The surface the antibody covers is the exposed face of a helix in a thioredoxin domain-containing protein from a bacterial candidate phylum, together with neighbouring loops and a short piece of strand. The helix begins at a Cys-Pro-His-Cys motif, the kind that serves as the redox-active site in many thioredoxin-like proteins. The face is strongly charged, with arginines and histidines set among acidic side chains and only small greasy patches between them. Every structure and every binding verdict below is computed; none is measured.

Target sequence: MLLFFYGEECPHCHRMMPLLDRLEAEHSVKFQRLETWHNAENARKLKEYDPGGEKCGGVPFFFNINTQAFVCGEVAYEDLLPLIGDAEEADA

Starting design, an antibody Fv: VH: QVQLVQSGAEVKKPGASVKVSCKASGYTFTDHMINWVRQAPGQGLEWMGWIWPKSGVTNYAQKVQGRVTMTADTSTSTAYMDLRSLRSDDTAVYYCARDLIDDDTTSLAALDVWGQGTTVTVSS VL: DIVMTQTPLSLSVTPGQPASISCKSSQSLSDFNGKNYLYWYLQKPGQPPQLLIYEASNRASGVPDRFSGSGSGTDFTLKISRVEAEDVGIYYCMQDIQPPYTFGQGTKVEIK

Folding the sequences together gives this model.
């Protein structure tokens, strides 16, 4: 399962959304997108997967529950590919 | 040929409002934020805010919070900046600019592009 | 607000000579990946600003290789290896690590 934690007013999160849309389309994967700045349940979920901020300490935060792979912040398209490598191979 | 074309110059009195348009072409309008930046005569650049056209989400500089509304019409690929309760220190050139997106191998092609500017003069 | 301080504020250069502009920020512009949210713009007389350098050191498309950016964290430099007449204008650094996005005061570059 692939997660994307974001904030509604977070400019770095919005810059990543077109890249995430492209990743989903090109590799036939789907991220659950979880807004954390106005949704307390999703904010708790963020803390669950990033306890003490040890991984990213904020948003944007991309996470693969199955592999524990993660990506923090504003990155290039290629930097997202490791998130889906094992999932894409499993679908093949 | 990414291009942002802005509406023409405006002369306003204090207390009035102005609405500047910014028409985008040559790229996917909904994939990029539009920033608004102003420049008073002989002064530097001042960021006013941004809008995410796909959702209409905005972020405004505190100095103009409460007096500005930024909107986007995705059907015409046009962004708008409406500034109300104008004062003489709002006299400036107003620019729209597309936000740079860090992309894979073609990130340089998604250049930060500026409109030509719209002069707004506020005088009593 | 992040304060961006440029030095010098004015620079008069003999054609063909190098120029160097400093930009210092009141806070780090680096994220946890080491990405620097620092940009350089040139505003030529009577024109809107144009992007020269993004992410501290990457030249935008069409920008001549005589322009180079360097630095990280809070200290950044724009260098022009050989100034040409077309390089006249006001240079601005800008940060977008967090709103409000802020610019340096500008450095006016002239040919003497």
């Amino acid at each position: 399962m692939l997660l994307f934690f974001y904030g509604e007013e977070c400019p770095h999160c919005h810059r990543m959304m077109p890249l995430l849309d492209r990743l989903e389309a090109e590799h036939s994967v789907k991220f659950q997108r979880l807004e954390t700045w106005h949704n307390a349940e999703n904010a708790r979920k963020l803390k669950e997967y990033d306890p003490g901020g040890e991984k990213c300490g904020g948003v944007p935060f991309f996470f693969n529950i199955n592999t524990q792979a993660f990506v923090c912040g504003e990155v290039a398209y290629e930097d997202l590919l490791p998130l889906i490598g094992d999932a894409e191979e499993a679908d093949a | 040929q990414v291009q942002l074309v802005q509406s023409g110059a405006e002369v306003k009195k204090p207390g009035a409002s102005v609405k500047v348009s910014c028409k985008a072409s040559g790229y996917t309008f909904t994939d990029h934020m539009i920033n608004w930046v102003r420049q008073a005569p002989g002064q530097g650049l001042e960021w006013m805010g941004w809008i995410w056209p796909k959702s209409g989400v905005t972020n405004y500089a505190q100095k103009v919070q409460g007096r500005v509304t930024m909107t986007a019409d995705t059907s015409t690929s046009t962004a708008y900046m409406d500034l109300r309760s104008l004062r003489s220190d709002d006299t400036a050139v107003y620019y729209c600019a597309r936000d740079l997106i860090d992309d894979d191998t073609t990130s340089l092609a998604a250049l930060d592009v500026w409109g030509q500017g719209t002069t707004v003069t506020v005088s009593s | 607000d992040i304060v961006m301080t440029q030095t010098p504020l004015s620079l008069s250069v003999t054609p063909g000579q190098p120029a160097s502009i400093s930009c210092k920020s009141s806070q780090s512009l680096s994220d946890f990946n080491g990405k620097n949210y620092l940009y350089w713009y040139l505003q030529k007389p009577g024109q809107p600003p144009q992007l020269l350098i993004y992410e501290a050191s990457n030249r935008a498309s069409g920008v001549p290789d005589r322009f180079s950016g360097s630095g990280s964290g809070t200290d950044f430099t724009l260098k022009i290896s050989r100034v040409e007449a077309e390089d006249v204008g006001i240079y601005y650094c800008m940060q977008d690590i967090q709103p409000p996005y802020t610019f340096g005061q500008g450095t006016k570059v002239e040919i003497k």

Numbering runs sequentially along each chain. Prefixes H: and L: mark the binder's heavy and light chains; residues without a prefix belong to the target. In the starting model, H:Trp52 in CDR-H2 hydrogen-bonds to His14, while H:Asp99 in CDR-H3 and L:Asp96 in CDR-L3 form salt bridges with Arg15. H:Ile101 sits against Pro18. In CDR-L1, L:Phe32 covers Cys72, L:Asn33 hydrogen-bonds to its backbone and L:Lys35 pairs with Glu74.

The first candidate carries H:p.Leu100Gly, in CDR-H3. Its predicted affinity is higher, and it becomes the working design. H:Leu100 has no steady partner on the target, and the glycine only grazes Arg15. The contacts do not explain the gain; possibly an oily side chain without a greasy partner is simply no asset here.

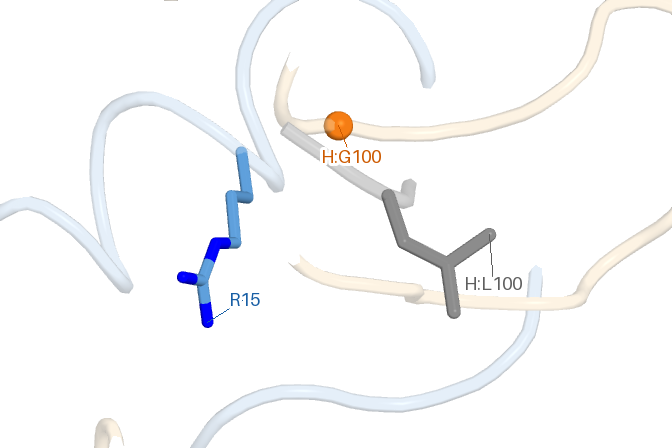
H:p.Leu100Gly near Arg15, with the old side chain gray, the new residue orange and the target blue. Here and below, any dashes link polar atoms that lie close in one sampled model; the discussion ignores those that don't recur across predictions.

The next candidate combines H:p.Ser55Gly/L:p.Tyr37His/L:p.Ile97Met. Predicted affinity is unchanged, so the working design stays. In CDR-H2, the glycine gives up a faint touch on His14. L:Tyr37 in CDR-L1 rests on His12 and Glu74, which the smaller histidine only brushes. In CDR-L3, residue 97 keeps its backbone hydrogen bond to His12, a bond that probably depends little on the side chain.

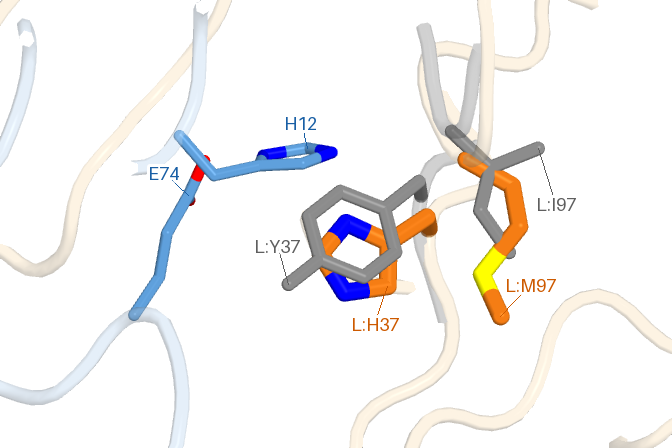
L:p.Tyr37His and L:p.Ile97Met beside His12 and Glu74.

Three CDR-H3 mutations follow together: H:p.Thr105Asn/H:p.Leu108Pro/H:p.Ala110Ser. Predicted affinity is higher, and all three are carried forward. H:Asn105 gains a backbone hydrogen bond to Arg22, and neighbouring H:Thr106 gains one with Tyr77. H:Pro108 reaches Arg15 and Leu19 as well as Glu74, the only one of these that the leucine covers. H:Ser110, like the alanine, just touches Arg15. L:Phe32 loses Cys72, so the gain plausibly comes from the fuller CDR-H3 contact, though no single mutation can be credited.

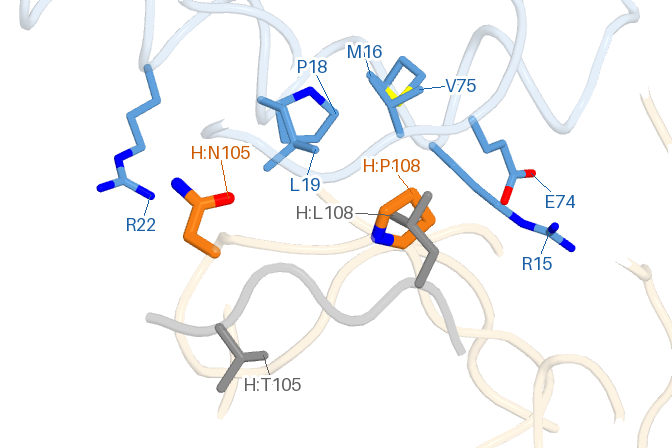
H:p.Leu108Pro and H:p.Thr105Asn among Arg15, Leu19, Arg22 and Glu74.

L:p.Asp96Ser is tested alone in CDR-L3. Predicted affinity is lower, and the working design keeps its aspartate. L:Asp96 forms a salt bridge with Arg15, whereas the serine merely brushes Arg15 and His12. Serine has no charge to offer the arginine, which is the likely reason. CDR-H3 shifts its contacts too, losing the hydrogen bonds of H:Asn105 and H:Thr106 while H:Asp104 pairs with Arg22.

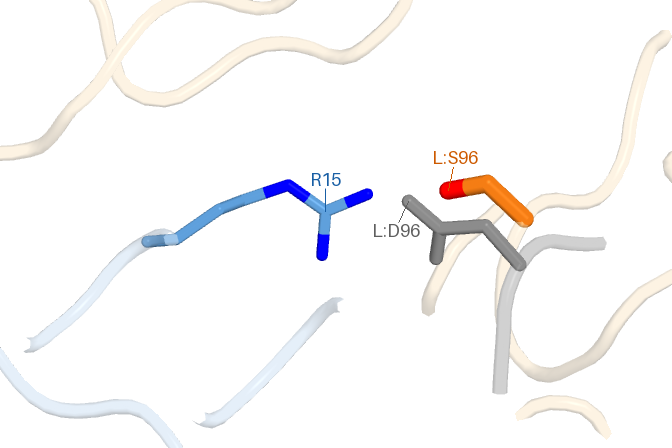
L:p.Asp96Ser facing Arg15.

A wider set comes next: H:p.Val57Leu/H:p.Ser107Asn/H:p.Ser110Ile/L:p.Ile97Val. Here predicted affinity is lower, and none of the four is kept. H:Val57, in CDR-H2, contacts Glu8 and Glu9; the leucine keeps only Glu8. In CDR-H3, H:Asn107 loses a light touch on Leu19, and H:Ile110 gains contact with Arg15 just as H:Pro108 loses it. L:Val97 preserves the backbone bond to His12. L:Lys35 also gives up its salt bridge with Glu74, a plausible part of the cost, but the mutations cannot be separated.

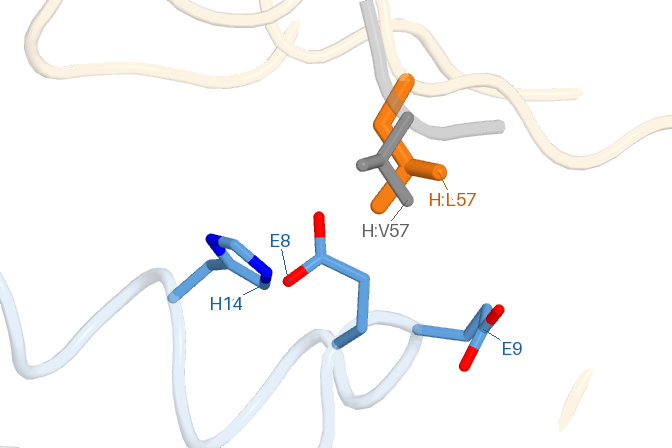
H:p.Val57Leu beside Glu8, Glu9 and His14.

With H:p.Pro108Leu, a single CDR-H3 mutation, predicted affinity is lower and the proline stays. The leucine still covers Arg15 and Glu74 but loses Leu19. Elsewhere, L:Tyr101 drops its hydrogen bond to Arg15, although H:Asp99 gains contact with that residue. Leucine is greasy enough for this spot, so the proline's advantage may lie in its rigidity. Its value in the earlier trio now has direct support.

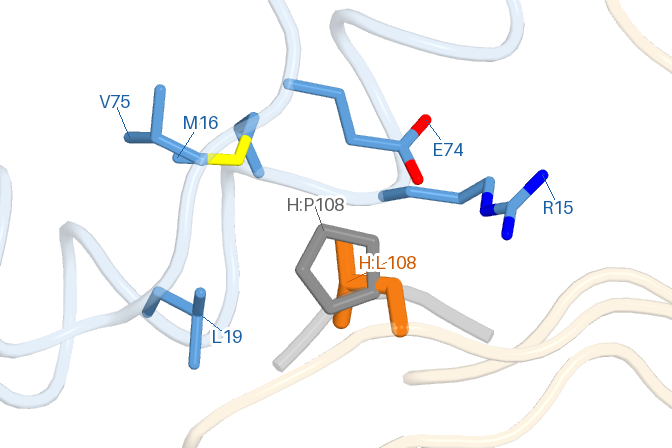
H:p.Pro108Leu near Arg15, Met16, Leu19 and Glu74.

L:p.Asp96Pro/L:p.Tyr101Arg changes two CDR-L3 residues that both address Arg15. Predicted affinity is far lower, the model settles on no reliable placement, and the working design is retained. Before the change, the aspartate forms a salt bridge and the tyrosine a hydrogen bond with Arg15. Afterwards no contact can be read with confidence. The pair removes a negative charge and adds a positive one opposite an arginine, which likely counts against it.

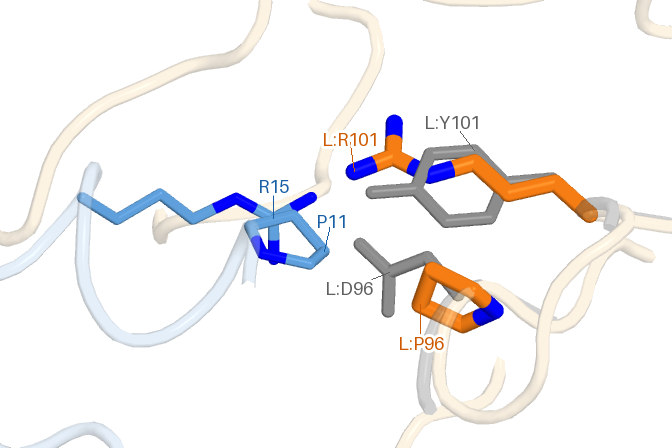
L:p.Asp96Pro and L:p.Tyr101Arg laid onto the earlier pose, with Pro11 and Arg15.

The candidate H:p.Asn105Thr/H:p.Pro108Leu/H:p.Asp112Leu stays within CDR-H3. Its predicted affinity is lower, leaving the working design in place. H:Thr105 lacks the backbone hydrogen bond to Arg22, and H:Thr106 loses its own with Tyr77. H:Leu108 keeps Glu74 but not Arg15 or Leu19, while residue 112 has no steady target contact in either form. The loss agrees with the proline's single test, so H:p.Pro108Leu probably contributes; the other two shares stay unknown.

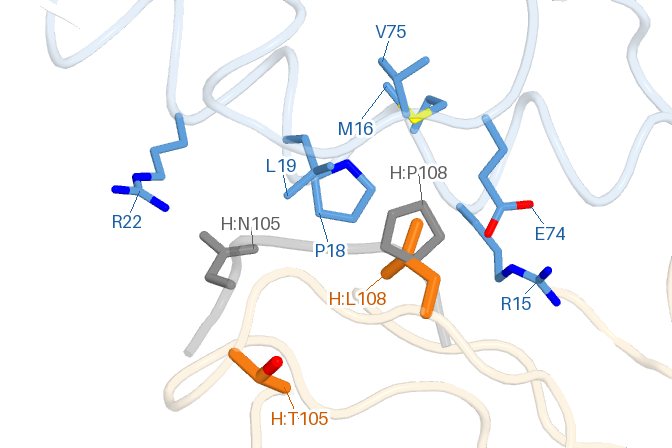
H:p.Pro108Leu and H:p.Asn105Thr near Arg15, Leu19, Arg22 and Glu74.

H:p.Gly100Ser/H:p.Ile101Thr/L:p.Tyr37Asn spans CDR-H3 and CDR-L1. Predicted affinity is far lower, and the mutations are dropped. H:Ser100 touches Arg15 as lightly as the glycine. H:Ile101 sits firmly on Pro18 and Leu19, but the threonine only skims them. L:Asn37 loses Glu74 and most of its hold on His12. Swapping a greasy side chain for a smaller, more polar one beside Leu19 is a likely weakness, though the three mutations remain entangled.

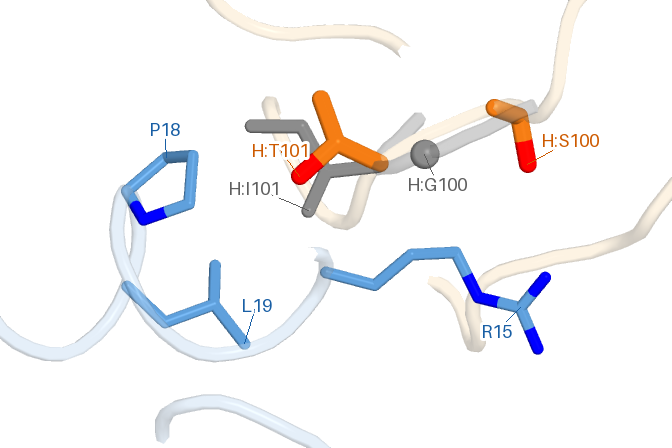
H:p.Ile101Thr and H:p.Gly100Ser near Arg15, Pro18 and Leu19.

In CDR-H2, H:p.Trp52Thr stands alone. Predicted affinity is unchanged, and the tryptophan remains in the working design. H:Trp52 both covers His14 and hydrogen-bonds to it; the threonine keeps the covering contact and loses the bond. That bond therefore seems to add little in this context.

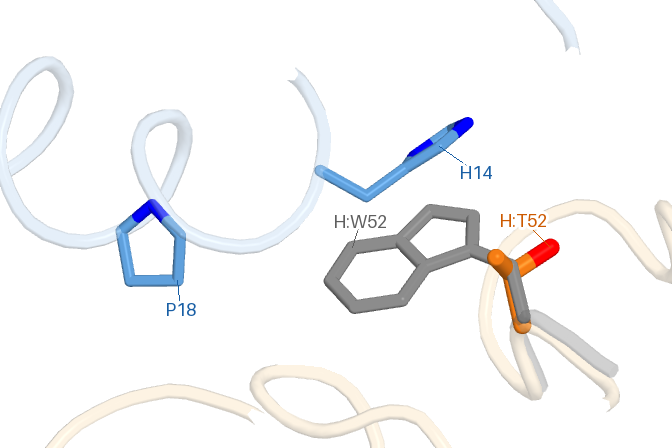
H:p.Trp52Thr beside His14 and Pro18.

Four mutations over three loops make up H:p.Asp31Glu/H:p.Thr106Lys/L:p.Asp31Thr/L:p.Pro99Glu. Predicted affinity is higher, and the whole set enters the working design. In CDR-H1, H:Glu31 leaves Pro18 and lies near Asp21, a like charge. H:Lys106, in CDR-H3, keeps the backbone bond with Tyr77 and adds side-chain contact there, despite lying near Arg22. In the light chain, L:Thr31 loses a faint touch on Glu74, and L:Glu99 grazes Pro11. The lysine's long chain over Tyr77 may help, but nothing isolates it.

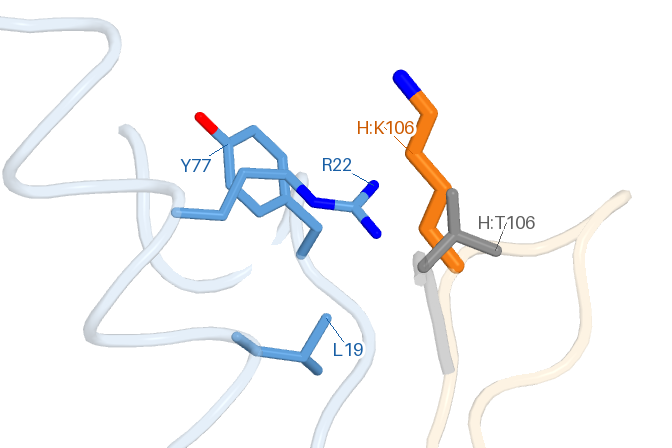
H:p.Thr106Lys near Leu19, Arg22 and Tyr77.

H:p.Ile101Gly/L:p.Asn33Pro/L:p.Lys35Asp is the following candidate. Predicted affinity is far lower, so the working design is unaltered. The binder shifts on the target. H:Gly101 leaves Leu19 uncovered, and L:Pro33 sits on Asp79 instead of hydrogen-bonding to the backbones of Cys72 and Glu74. L:Asp35 finds Val75 and the backbone of Ala76, but also lies near Asp79. Lost grease, a lost polar side chain and a like-charge clash could each contribute.

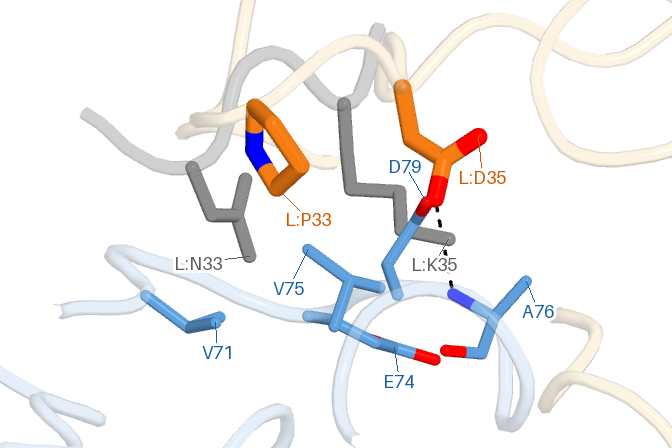
L:p.Asn33Pro and L:p.Lys35Asp near Glu74, Val75, Ala76 and Asp79, with the old binder laid onto the new pose.

The pair H:p.Met33Asp/L:p.Ile97Arg touches CDR-H1 and CDR-L3. Predicted affinity is higher, and both mutations join the working design. H:Met33 covers Pro11, His14 and Arg15; H:Asp33 concentrates on His14 and hydrogen-bonds to it. H:Trp52 loses its own bond to His14 but gains Glu8 and Met17. L:Arg97 brushes His12 much as the isoleucine does. An acidic side chain suits a histidine, so H:Asp33 is the likelier contributor, though this remains unproven.

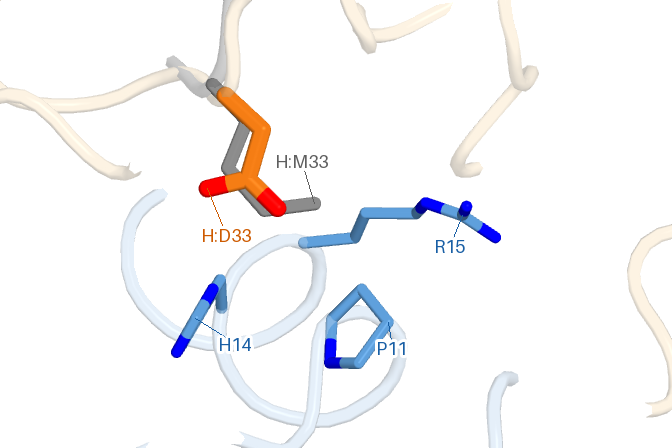
H:p.Met33Asp beside Pro11, His14 and Arg15.

Next comes H:p.Ile101Leu/L:p.Phe32Leu/L:p.Asn33His/L:p.Tyr39Asp. Predicted affinity is far lower, and the working design stands. H:Leu101 actually adds Pro18 to Leu19. In CDR-L1, however, L:Phe32 spans Glu54, Lys55, Cys56 and Cys72, while the leucine just reaches Cys56. L:His33 keeps the bond to the backbone of Cys72 but loses that of Glu74, and L:Asp39 gives up a slight touch on Arg15. The loss of the broad aromatic ring is a plausible cause among several.

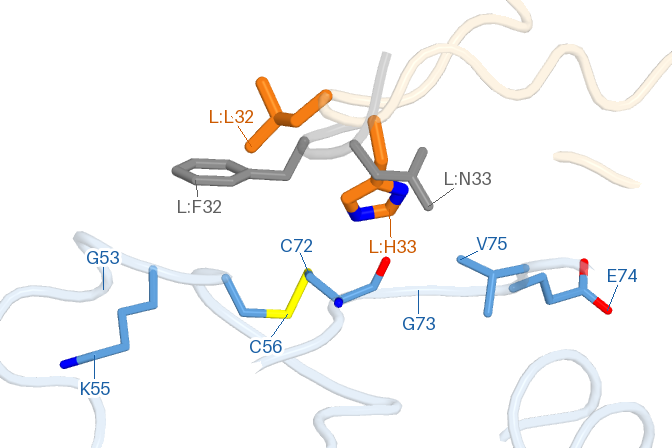
L:p.Phe32Leu and L:p.Asn33His near Lys55, Cys56, Cys72 and Glu74.

H:p.Val57Leu/H:p.Lys106Arg/H:p.Ser107Leu/L:p.Phe32Asp gives a lower predicted affinity, and no mutation is adopted. H:Leu57 again loses Glu9. H:Arg106 keeps Tyr77 and gains a salt bridge with Glu78, and H:Leu107 adds Val75 to Ala76. Against these gains, L:Asp32 has no steady contact where the phenylalanine covers four residues. A small charged side chain cannot replace that aromatic surface, which probably outweighs the new contacts.

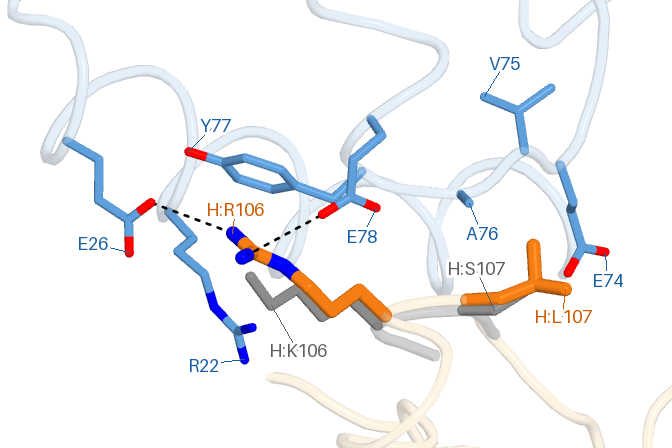
H:p.Lys106Arg and H:p.Ser107Leu near Arg22, Ala76, Tyr77 and Glu78.

For H:p.Val57Tyr/L:p.Asn33Gly/L:p.Tyr37His/L:p.Asp96Glu, predicted affinity is far lower, and the working design persists. No dependable placement emerges, so the new contacts cannot be read. At stake are H:Val57 on Glu8 and Glu9, L:Asn33 on the strand backbone, L:Tyr37 on His12 and Glu74, and L:Asp96 with Arg15. Glutamate keeps the aspartate's charge, so charge loss there cannot be the explanation; the bulkier tyrosine or the missing asparagine side chain might be.

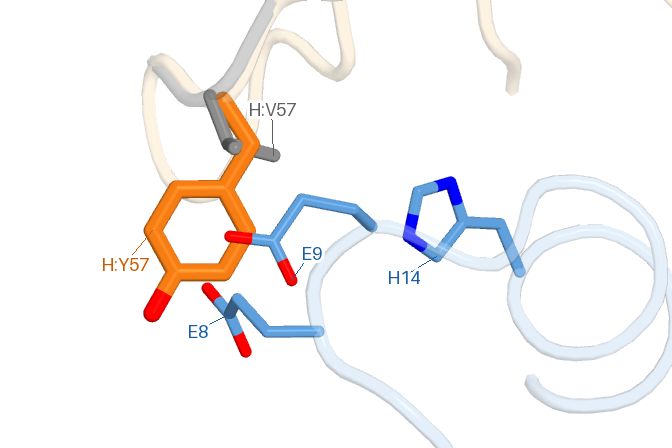
H:p.Val57Tyr laid onto the earlier pose, with Glu8, Glu9 and His14.

H:p.Asp33Met/H:p.Gly100Leu/H:p.Asn105Thr/H:p.Lys106Thr restores four residues of the starting design. Predicted affinity is far lower, and the working design is kept. H:Met33 regains Pro11 but loses the hydrogen bond to His14. H:Leu100 finds no steady partner, H:Thr105 only skims Ala76 and Glu78, and H:Thr106 abandons Tyr77. L:Lys35 recovers its salt bridge with Glu74, evidently without compensating. Losing the polar and long side chains together is the likely problem.

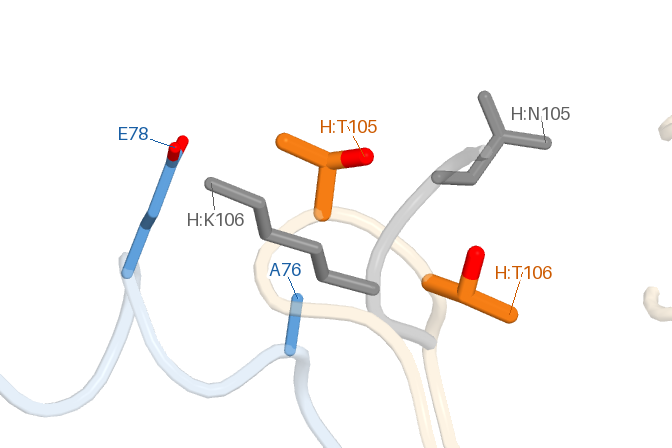
H:p.Lys106Thr and H:p.Asn105Thr near Ala76 and Glu78, with the old binder laid onto the new pose.

With no further candidates, the design reached with H:p.Met33Asp/L:p.Ile97Arg is the overall best, its predicted affinity far higher than that of the start.

Final design: VH: QVQLVQSGAEVKKPGASVKVSCKASGYTFTEHDINWVRQAPGQGLEWMGWIWPKSGVTNYAQKVQGRVTMTADTSTSTAYMDLRSLRSDDTAVYYCARDGIDDDNKSPASLDVWGQGTTVTVSS VL: DIVMTQTPLSLSVTPGQPASISCKSSQSLSTFNGKNYLYWYLQKPGQPPQLLIYEASNRASGVPDRFSGSGSGTDFTLKISRVEAEDVGIYYCMQDRQEPYTFGQGTKVEIK

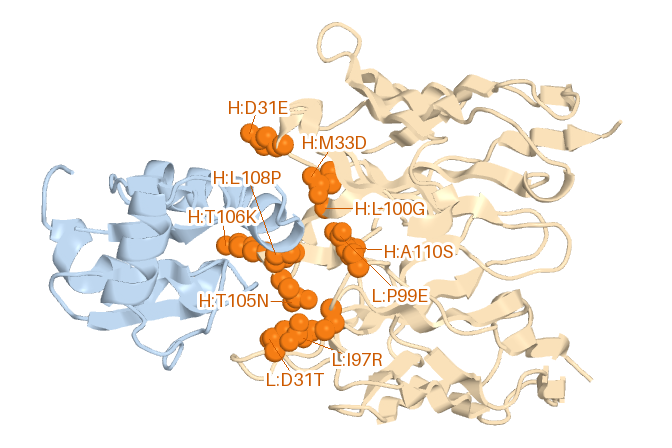
The whole final complex, with the target pale blue, the binder pale orange and the side chains that differ from the start as orange spheres.

The predictions favor a binder that answers this face charge for charge and keeps its few greasy contacts. Arg15 wants an acid at L:96: serine alone lowers predicted affinity, and even glutamate appears only in a failing combination, so aspartate is the safe choice. L:Tyr101 supports the same arginine. Proline at H:108 is favored over leucine by a direct test, and glycine at H:100 over the original leucine by another.

Other preferences are less certain because mutations came together. His14 appears to welcome aspartate at H:33. Leu19 seems to want isoleucine at H:101, and the patch from Glu54 to Cys72 a broad aromatic at L:32. Asparagine at L:33 serves the strand backbone, and valine at H:57 fits beside Glu8 and Glu9. Lysine at H:106 is a reasonable partner for Tyr77. By contrast, H:52 tolerates threonine when tested alone, and L:97 accepts varied side chains, so both offer room for change.

What to avoid, on these predictions, is removing the acid opposite Arg15, trimming the aromatic at L:32, or replacing the asparagine at L:33. Added contacts are no guarantee either: several candidates gain some and still fall in predicted affinity.